# Swapping side chains in an antibody Fv against a pentapeptide repeat protein

The target was a pentapeptide repeat-containing protein from Chloroflexota: MTTVLITACGPNYDAINGCEIDAKTKCPKVDLSEAVLIEANLSQGDLSGANLSQTDLSGANLIYTDLREANLTDANLTGADLMGADLRDANLTRTNLTGAGYNKFTQFPEGFDVKEAGMSWNGGTAAK

The starting binder was an antibody Fv, made of heavy chain (HC) and light chain (LC) variable domains: VH: EVQLLESGPGLVKPSQTLSLTCTVSGGSISSSDYSWSWIRQHPGKGLEWIGYITYDGSTNYNPSLKSRVAMSVDTSKNQFSLTLSSVTAADTAVYYCARNNRARRTFDIWGQGTLVTVSS VL: DIQMTQSPSSLSASVGDRVTIACRASQSVSRLVNWYQQKPGKAPKLLIYAAYILQSGVPSRFSGSGSGTDFTLTISSVRPEDFATYFCQQARSYPRTFGQGTKVDIK

A model of the two together, with the target as the first chain:
């Protein structure tokens, strides 16, 4: 029997307020405020209307995640991958997006300035 | 204010089963926000996580102890319990129950601890 | 399992000193490190989680830093009530594991 060596991925997460922290999760309007979700895989998830205020999502995989109307006030999204994510009508007040990845499919709230936020365009490594 | 309190015999003979109960007061054990852990501390040494149980009975045990550990929960009494079988002197420790905040990944509330001595 | 190694094992400090305690993980734990204070005869008390986030009610003289494998707890100006043993704990994976502790003696 050949043992497959598995490269470490993001941390394992317990469910929070009934929300499974995994790809393709369906957690609209869930309260995840102040949660520690460092490097969590939430790709292709539905977090529309979620309370993510003061949440630590640094390094999280949010590729194609629905974040419409989510409250991200004071959240840490440094280095997160937001390629294809939908942030329309999200509250990004004091959200730290330094180094977070985005691409042409990422949708932002009106008036949001990705350059001012220090985000990284489809930045080389984020395309992976 | 949520408080946790350990109870059980302080002296256990080798090869017997250690049994402890943690009573939760000031709050409900029935919550998806938390899991309920046992953690032990040998004299003058570091802390060792034994395992957790959730209010619906799901468990996760430290692999180093898994063959000897069982946990249970009684939501009607707001309690959770630990058994550790086939004890030796190496199991002498202060045993703590602790609440794990699942969202923050912390042990945010601890019981006062109870010393269990394994001795002839 | 992820091993957590603290240094020093003990230290002595005068009131007002800056105290720094190191913790090293055997593999990357990202920022998923917690710090606890334990006074003699008492249970551990959570101080810091996610490497640098202060638990509610913890004095601002406590701070944490680090990512990956190397972490630090700092007490900016030690007070008499800070006499205790301090533990780091990784929260990346199960089993949760703790450092062996650092005893801080004051006076």
């Amino acid at each position: 029997m050949t043992t497959v060596l598995i490269t470490a991925c993001g941390p394992n997460y317990d469910a929070i307020n009934g929300c499974e922290i995994d790809a393709k999760t369906k957690c609209p309007k869930v309260d995840l405020s102040e949660a520690v979700l460092i490097e969590a895989n939430l790709s292709q998830g539905d977090l529309s209307g979620a309370n993510l205020s003061q949440t630590d999502l640094s390094g999280a995989n949010l590729i194609y995640t629905d974040l419409r109307e989510a409250n991200l006030t004071d959240a840490n999204l440094t280095g997160a991958d937001l390629m294809g994510a939908d942030l329309r009508d999200a509250n990004l007040t004091r959200t730290n997006l330094t180094g977070a990845g985005y691409n042409k499919f990422t949708q932002f709230p009106e008036g949001f300035d990705v350059k001012e936020a220090g985000m990284s365009w489809n930045g080389g490594t984020a395309a992976k | 204010e949520v408080q946790l309190l350990e109870s059980g015999p302080g002296l256990v003979k080798p090869s017997q089963t250690l049994s402890l109960t943690c009573t939760v007061s000031g709050g409900s054990i029935s919550s998806s926000d938390y899991s309920w852990s046992w953690i032990r501390q040998h004299p003058g040494k570091g802390l060792e996580w034994i395992g957790y149980i959730t209010y619906d009975g799901s468990t996760n045990y430290n692999p180093s102890l898994k063959s000897r550990v069982a946990m249970s929960v009684d939501t009607s009494k707001n309690q959770f319990s630990l058994t550790l079988s086939s004890v030796t002197a190496a199991d002498t420790a202060v045993y703590y129950c602790a609440r794990n905040n699942r969202a923050r990944r912390t042990f945010d509330i601890w019981g006062q601890g109870t010393l269990v001595t394994v001795s002839s | 399992d992820i091993q957590m190694t603290q240094s020093p094992s003990s230290l002595s400090a005068s009131v007002g000193d800056r105290v720094t305690i190191a913790c090293r993980a055997s593999q990357s734990v990202s920022r998923l490190v917690n710090w606890y204070q334990q006074k003699p005869g008492k249970a551990p008390k959570l101080l810091i989680y996610a490497a640098y986030i202060l638990q509610s009610g913890v004095p601002s003289r406590f701070s944490g830093s680090g990512s990956g494998t190397d972490f630090t707890l700092t007490i900016s100006s030690v007070r008499p009530e800070d006499f205790a043993t301090y533990f780091c704990q990784q929260a990346r994976s199960y089993p949760r594991t703790f450092g062996q502790g650092t005893k801080v003696d004051i006076k």

Binder residues carry an HC or LC label, and numbering runs sequentially along each chain instead of following an antibody scheme. All structures and outcomes here were predicted by computation, and none was measured.

The site lay mostly in target loops and mixed hydrophobic side chains (P11, Y13, I16, V36, I38) with acidic ones (D14, E34, E39, D56). The starting design met the acids with arginines: HC R102 paired with D14, HC R104 with E34, LC R92 with E39 and LC R31 with D56. HC A103, HC R105, LC L32, LC Y49 and LC A50 lay against the hydrophobic part.

Each step made one swap in the working design, meaning the best design so far, and was judged against it.

## Step 1: LC R to S at position 31

Swapping R to S at position 31 of the LC gave a large predicted loss. In CDR-L1, the arginine had rested against target I38, formed a salt bridge with D56 and hydrogen-bonded to S58. The serine variant could not be placed reliably on the target. Serine is short and uncharged, so it probably could neither cover the isoleucine nor reach the acid. The arginine stayed.

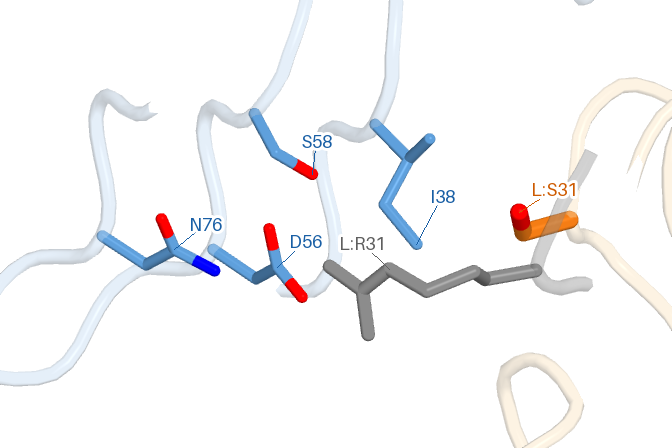
LC R to S at position 31, with the old side chain in gray, the new one in orange and target I38, D56, S58 and N76 in blue. Here and below, any dashes link polar atoms that lie close in one sampled model; a bond that most other predictions lack is treated as absent in the text.

## Step 2: LC L to K at position 32

Predicted affinity decreased sharply with L to K at position 32 of the LC. This CDR-L1 leucine had packed against target P11 and I38, and the lysine variant yielded no trustworthy binding arrangement. A likely reason is the cost of taking a charged amine out of water and setting it between nonpolar side chains. The swap was dropped.

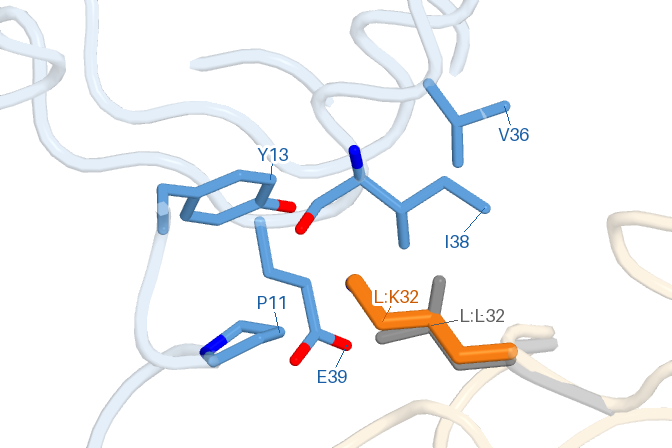
LC L to K at position 32, laid onto the earlier design's pose, with target P11, Y13, V36, I38 and E39.

## Step 3: HC A to W at position 103

A to W at position 103 of the HC brought a large predicted gain. The alanine, in CDR-H3, had touched target I16 and A35 while its backbone hydrogen-bonded to that of V36. Tryptophan preserved all of this and extended onto target N17, D31 and L32. Its broad ring system appears to have covered surface that a methyl group left unused.

Elsewhere, HC R104 gained packing against target V36 and LC Y52 gained a hydrogen bond to target N76, while LC Y94 lost its bond to target D14. The tryptophan entered the working design.

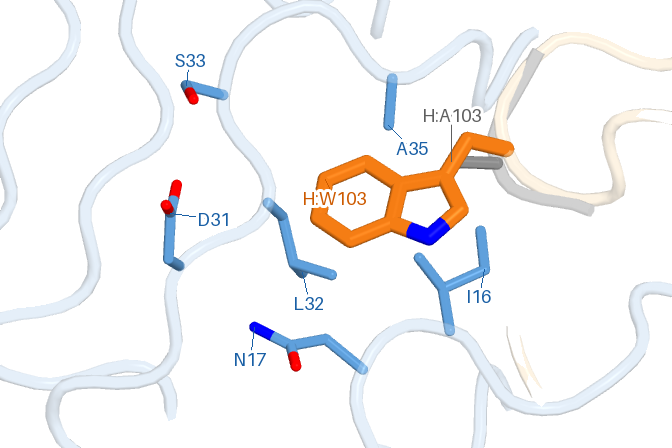
HC A to W at position 103, with target I16, N17, D31, L32, S33 and A35.

## Step 4: LC R to I at position 92

The swap of R to I at position 92 of the LC produced a predicted loss. In the working design as now modelled, this CDR-L3 arginine lay against target P11 and hydrogen-bonded to the backbone of C9. Isoleucine retained the proline contact, but its side chain has no hydrogen-bond donor, and the missing bond to C9 may account for the decrease. The arginine was retained.

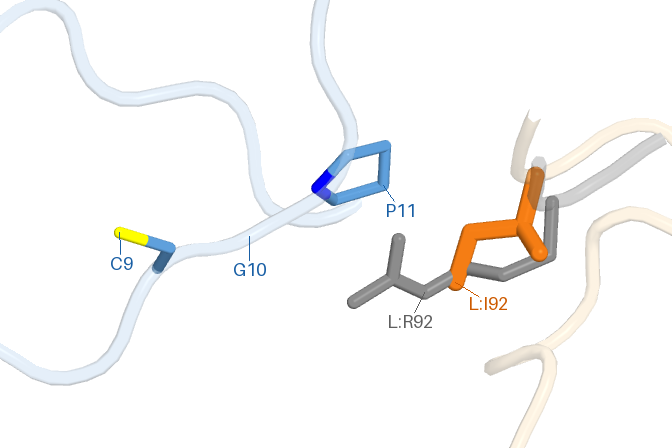
LC R to I at position 92, with target C9, G10 and P11.

## Step 5: HC D to G at position 33

With D to G at position 33 of the HC, predicted affinity decreased greatly. The aspartate, in CDR-H1, had only grazed target N17, yet the glycine variant had no dependable placement. So faint a contact does not explain the result, although glycine may have loosened the loop. The working design was unchanged.

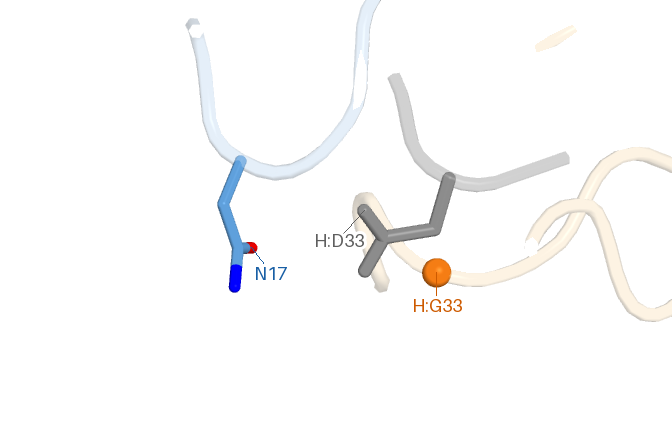
HC D to G at position 33, with target N17.

## Step 6: HC D to T at position 33

D to T at position 33 of the HC gave a large predicted loss. Where aspartate had brushed target N17, threonine made no lasting contact, and the hydrogen bond from LC Y52 to target N76 disappeared. Threonine is far less flexible than glycine, so loop flexibility alone would not explain both results. The aspartate remained.

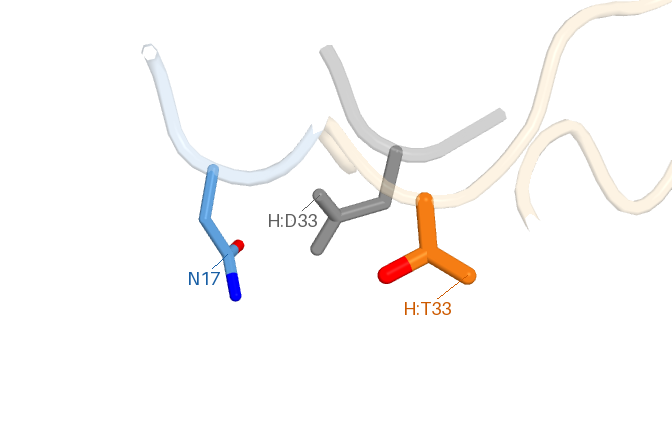
HC D to T at position 33, with target N17.

## Step 7: LC A to Y at position 50

Changing A to Y at position 50 of the LC decreased predicted affinity steeply. The CDR-L2 alanine had sat against target V36, and with tyrosine the complex could not be modelled with confidence. The ring may have been too bulky for a spot where the two surfaces already met. Unlike HC position 103, this position seemed to have little spare room, and it kept its alanine.

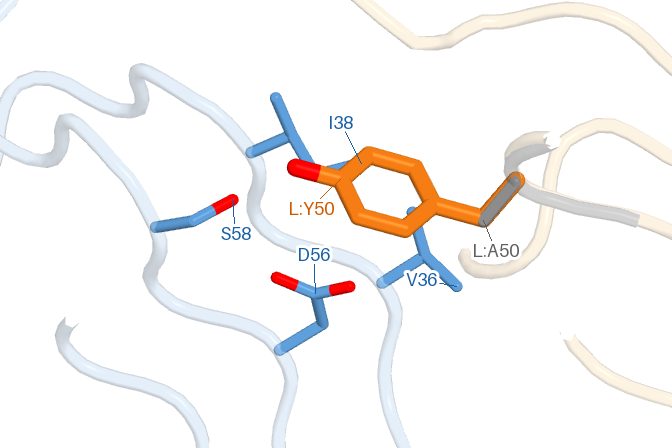
LC A to Y at position 50, laid onto the earlier design's pose, with target V36, I38, D56 and S58.

## Step 8: LC R to S at position 92

R to S at position 92 of the LC led to a large predicted loss. Arginine had supplied a bond to the target C9 backbone and packing against P11, whereas the serine variant settled into no reliable pose. It fared worse than isoleucine, plausibly because serine is too short to do either job, while isoleucine could still cover the proline. The swap was set aside.

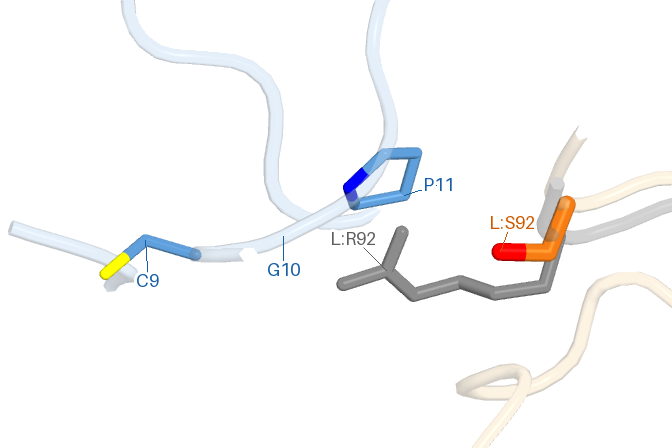
LC R to S at position 92, with target C9, G10 and P11.

## Step 9: HC R to K at position 102

Swapping R to K at position 102 of the HC increased predicted affinity. This CDR-H3 arginine had packed against target D14 and formed a salt bridge with it, while lysine only skimmed D14, A15 and I16. The contacts do not explain the gain. The slimmer side chain may have fitted the loop more easily while keeping a positive charge near the acid. Lysine was carried forward alongside HC W103.

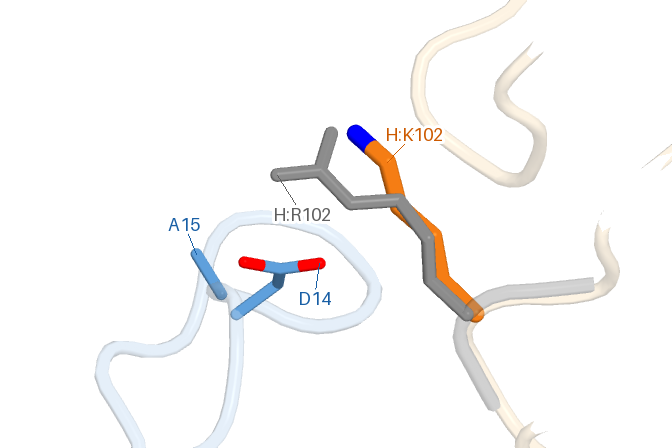
HC R to K at position 102, with target D14 and A15.

## Step 10: HC D to S at position 33

For D to S at position 33 of the HC, the result was a large predicted loss. The aspartate's light touch on target N17 gave way to no consistent contact, again too small a change to explain the outcome. Glycine, threonine and serine all lack the carboxylate, which might have helped position the binder's own positively charged CDR-H3. The aspartate stayed in place.

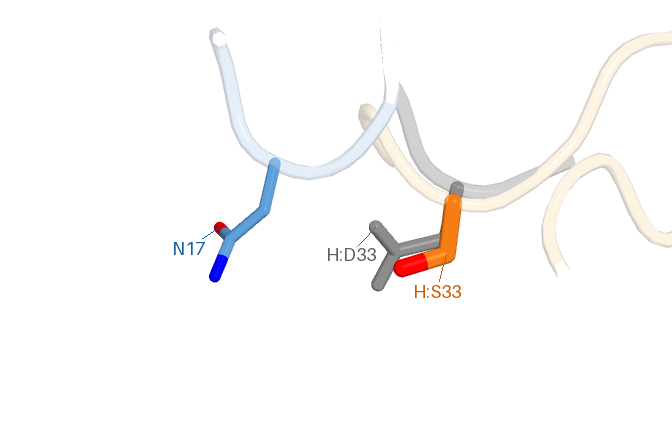
HC D to S at position 33, with target N17.

## Step 11: HC W to Y at position 103

W to Y at position 103 of the HC decreased predicted affinity by a wide margin. Tyrosine kept the packing against target I16, L32 and A35 and the backbone bond to V36. It lost the packing against N17 and D31, instead forming a hydrogen bond to the D31 backbone. Together with the alanine result, this suggests that broad coverage mattered more here than an added polar bond. The working design kept tryptophan.

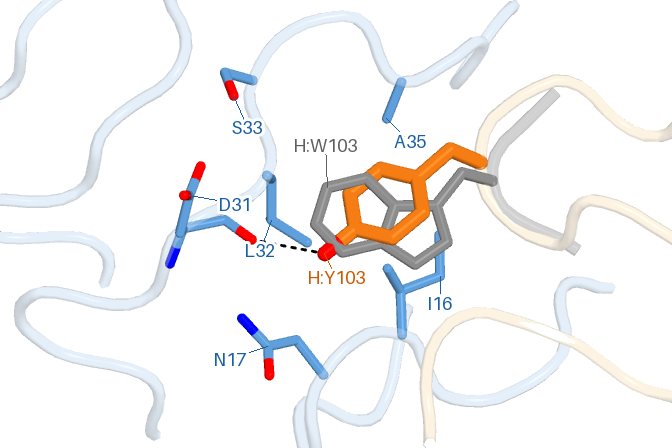
HC W to Y at position 103, with target I16, N17, D31, L32, S33 and A35.

## Step 12: LC R to Q at position 31

The swap of R to Q at position 31 of the LC caused a large predicted loss. Arginine had still engaged target I38, D56 and S58, and no convincing complex emerged with glutamine. Glutamine is longer than serine and can donate hydrogen bonds, but it is neutral. Both results point to a need for arginine's charge, its full reach, or the two together, and the swap was discarded.

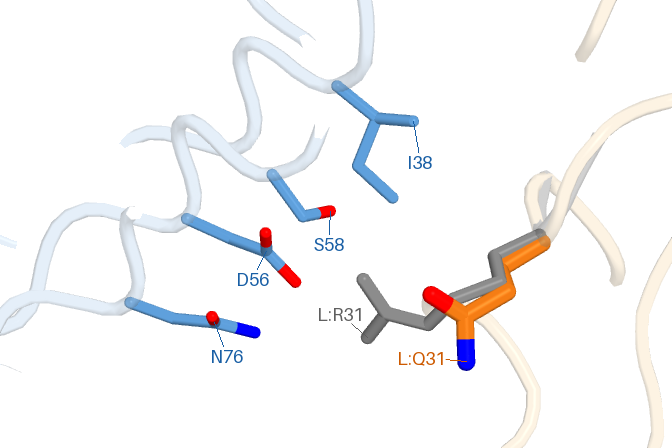
LC R to Q at position 31, with target I38, D56, S58 and N76.

## Step 13: HC R to H at position 105

R to H at position 105 of the HC yielded a predicted gain. The CDR-H3 arginine had leaned on target Y13 and hydrogen-bonded to the backbone of N12. Histidine stayed against Y13 but exchanged the N12 bond for packing against V36 and a hydrogen bond to its backbone. A compact ring with a polar edge may suit this largely hydrophobic spot better than a long charged chain.

Elsewhere, HC Y52 gained packing and a hydrogen bond with target D14, and LC S30 gained packing against target E39. HC R104 lost its salt bridge to target E34, LC A50 its contact with V36 and LC Y52 its bond to N76. The gain may reflect this whole rearrangement. Histidine joined the working design.

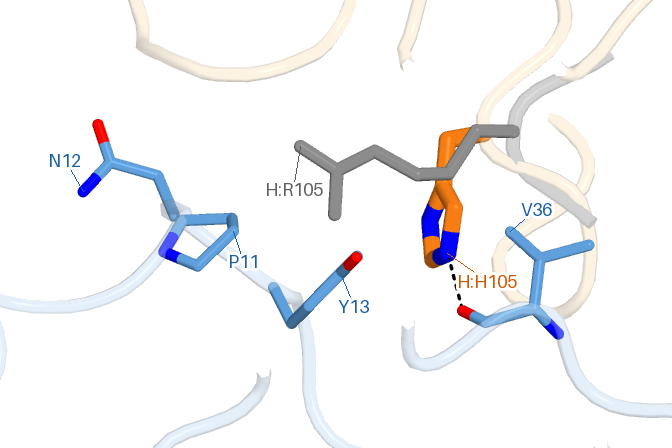
HC R to H at position 105, with target P11, N12, Y13 and V36.

## Step 14: LC R to I at position 92

Tried in the updated working design, R to I at position 92 of the LC decreased predicted affinity. Isoleucine preserved the packing against target P11 and a backbone-to-backbone bond with N12, but lost the bond to C9. HC R104 regained its salt bridge with target E34, while packing disappeared between HC Y52 and target D14, LC S30 and target E39, and LC L32 and target I38. The C9 bond vanished in both isoleucine variants, making it a plausible shared cause. The arginine was kept.

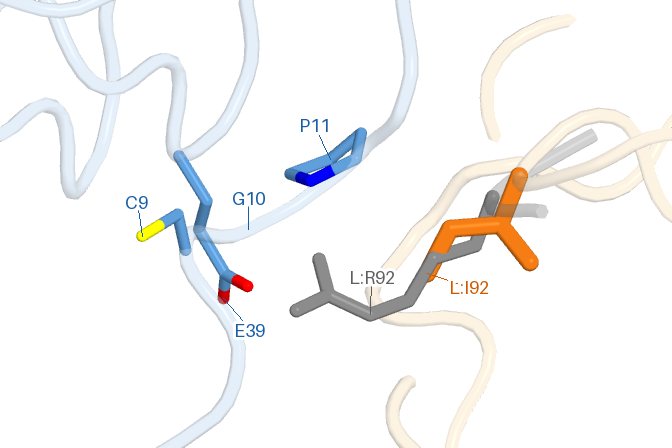
LC R to I at position 92, with target C9, G10, P11 and E39.

## The resulting design

The best design came from step 13 and showed a large predicted gain over the start, with a confidently modelled interface. It carried three HC swaps: R to K at position 102, A to W at position 103 and R to H at position 105.

Its sequence was: VH: EVQLLESGPGLVKPSQTLSLTCTVSGGSISSSDYSWSWIRQHPGKGLEWIGYITYDGSTNYNPSLKSRVAMSVDTSKNQFSLTLSSVTAADTAVYYCARNNKWRHTFDIWGQGTLVTVSS VL: DIQMTQSPSSLSASVGDRVTIACRASQSVSRLVNWYQQKPGKAPKLLIYAAYILQSGVPSRFSGSGSGTDFTLTISSVRPEDFATYFCQQARSYPRTFGQGTKVDIK

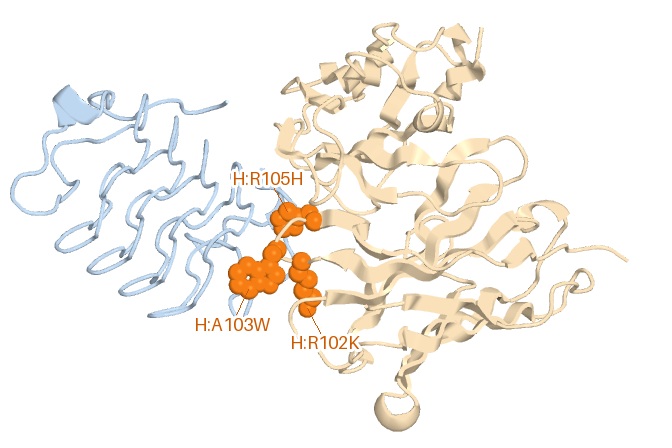
The whole final complex, with the target in pale blue, the binder in pale orange and side chains that differ from the start as orange spheres.

## What this target wants from a binder

In CDR-H3, the predictions favored tryptophan at HC 103, spread across the target patch around I16 and L32, over either alanine or tyrosine. They preferred histidine at HC 105, against target Y13 and V36, and lysine at HC 102, beside D14. Even on this acidic site, arginine was not always the best choice.

On the LC, they favored arginine at position 31 to reach target D56, nonpolar leucine at 32 against P11 and I38, and arginine at 92 to span P11 and bond to the C9 backbone. They argued against neutral replacements for those arginines, a charge at LC 32 and a bulky ring at LC 50. They also favored keeping aspartate at HC 33, where every replacement tried brought a large predicted loss although the residue scarcely met the target.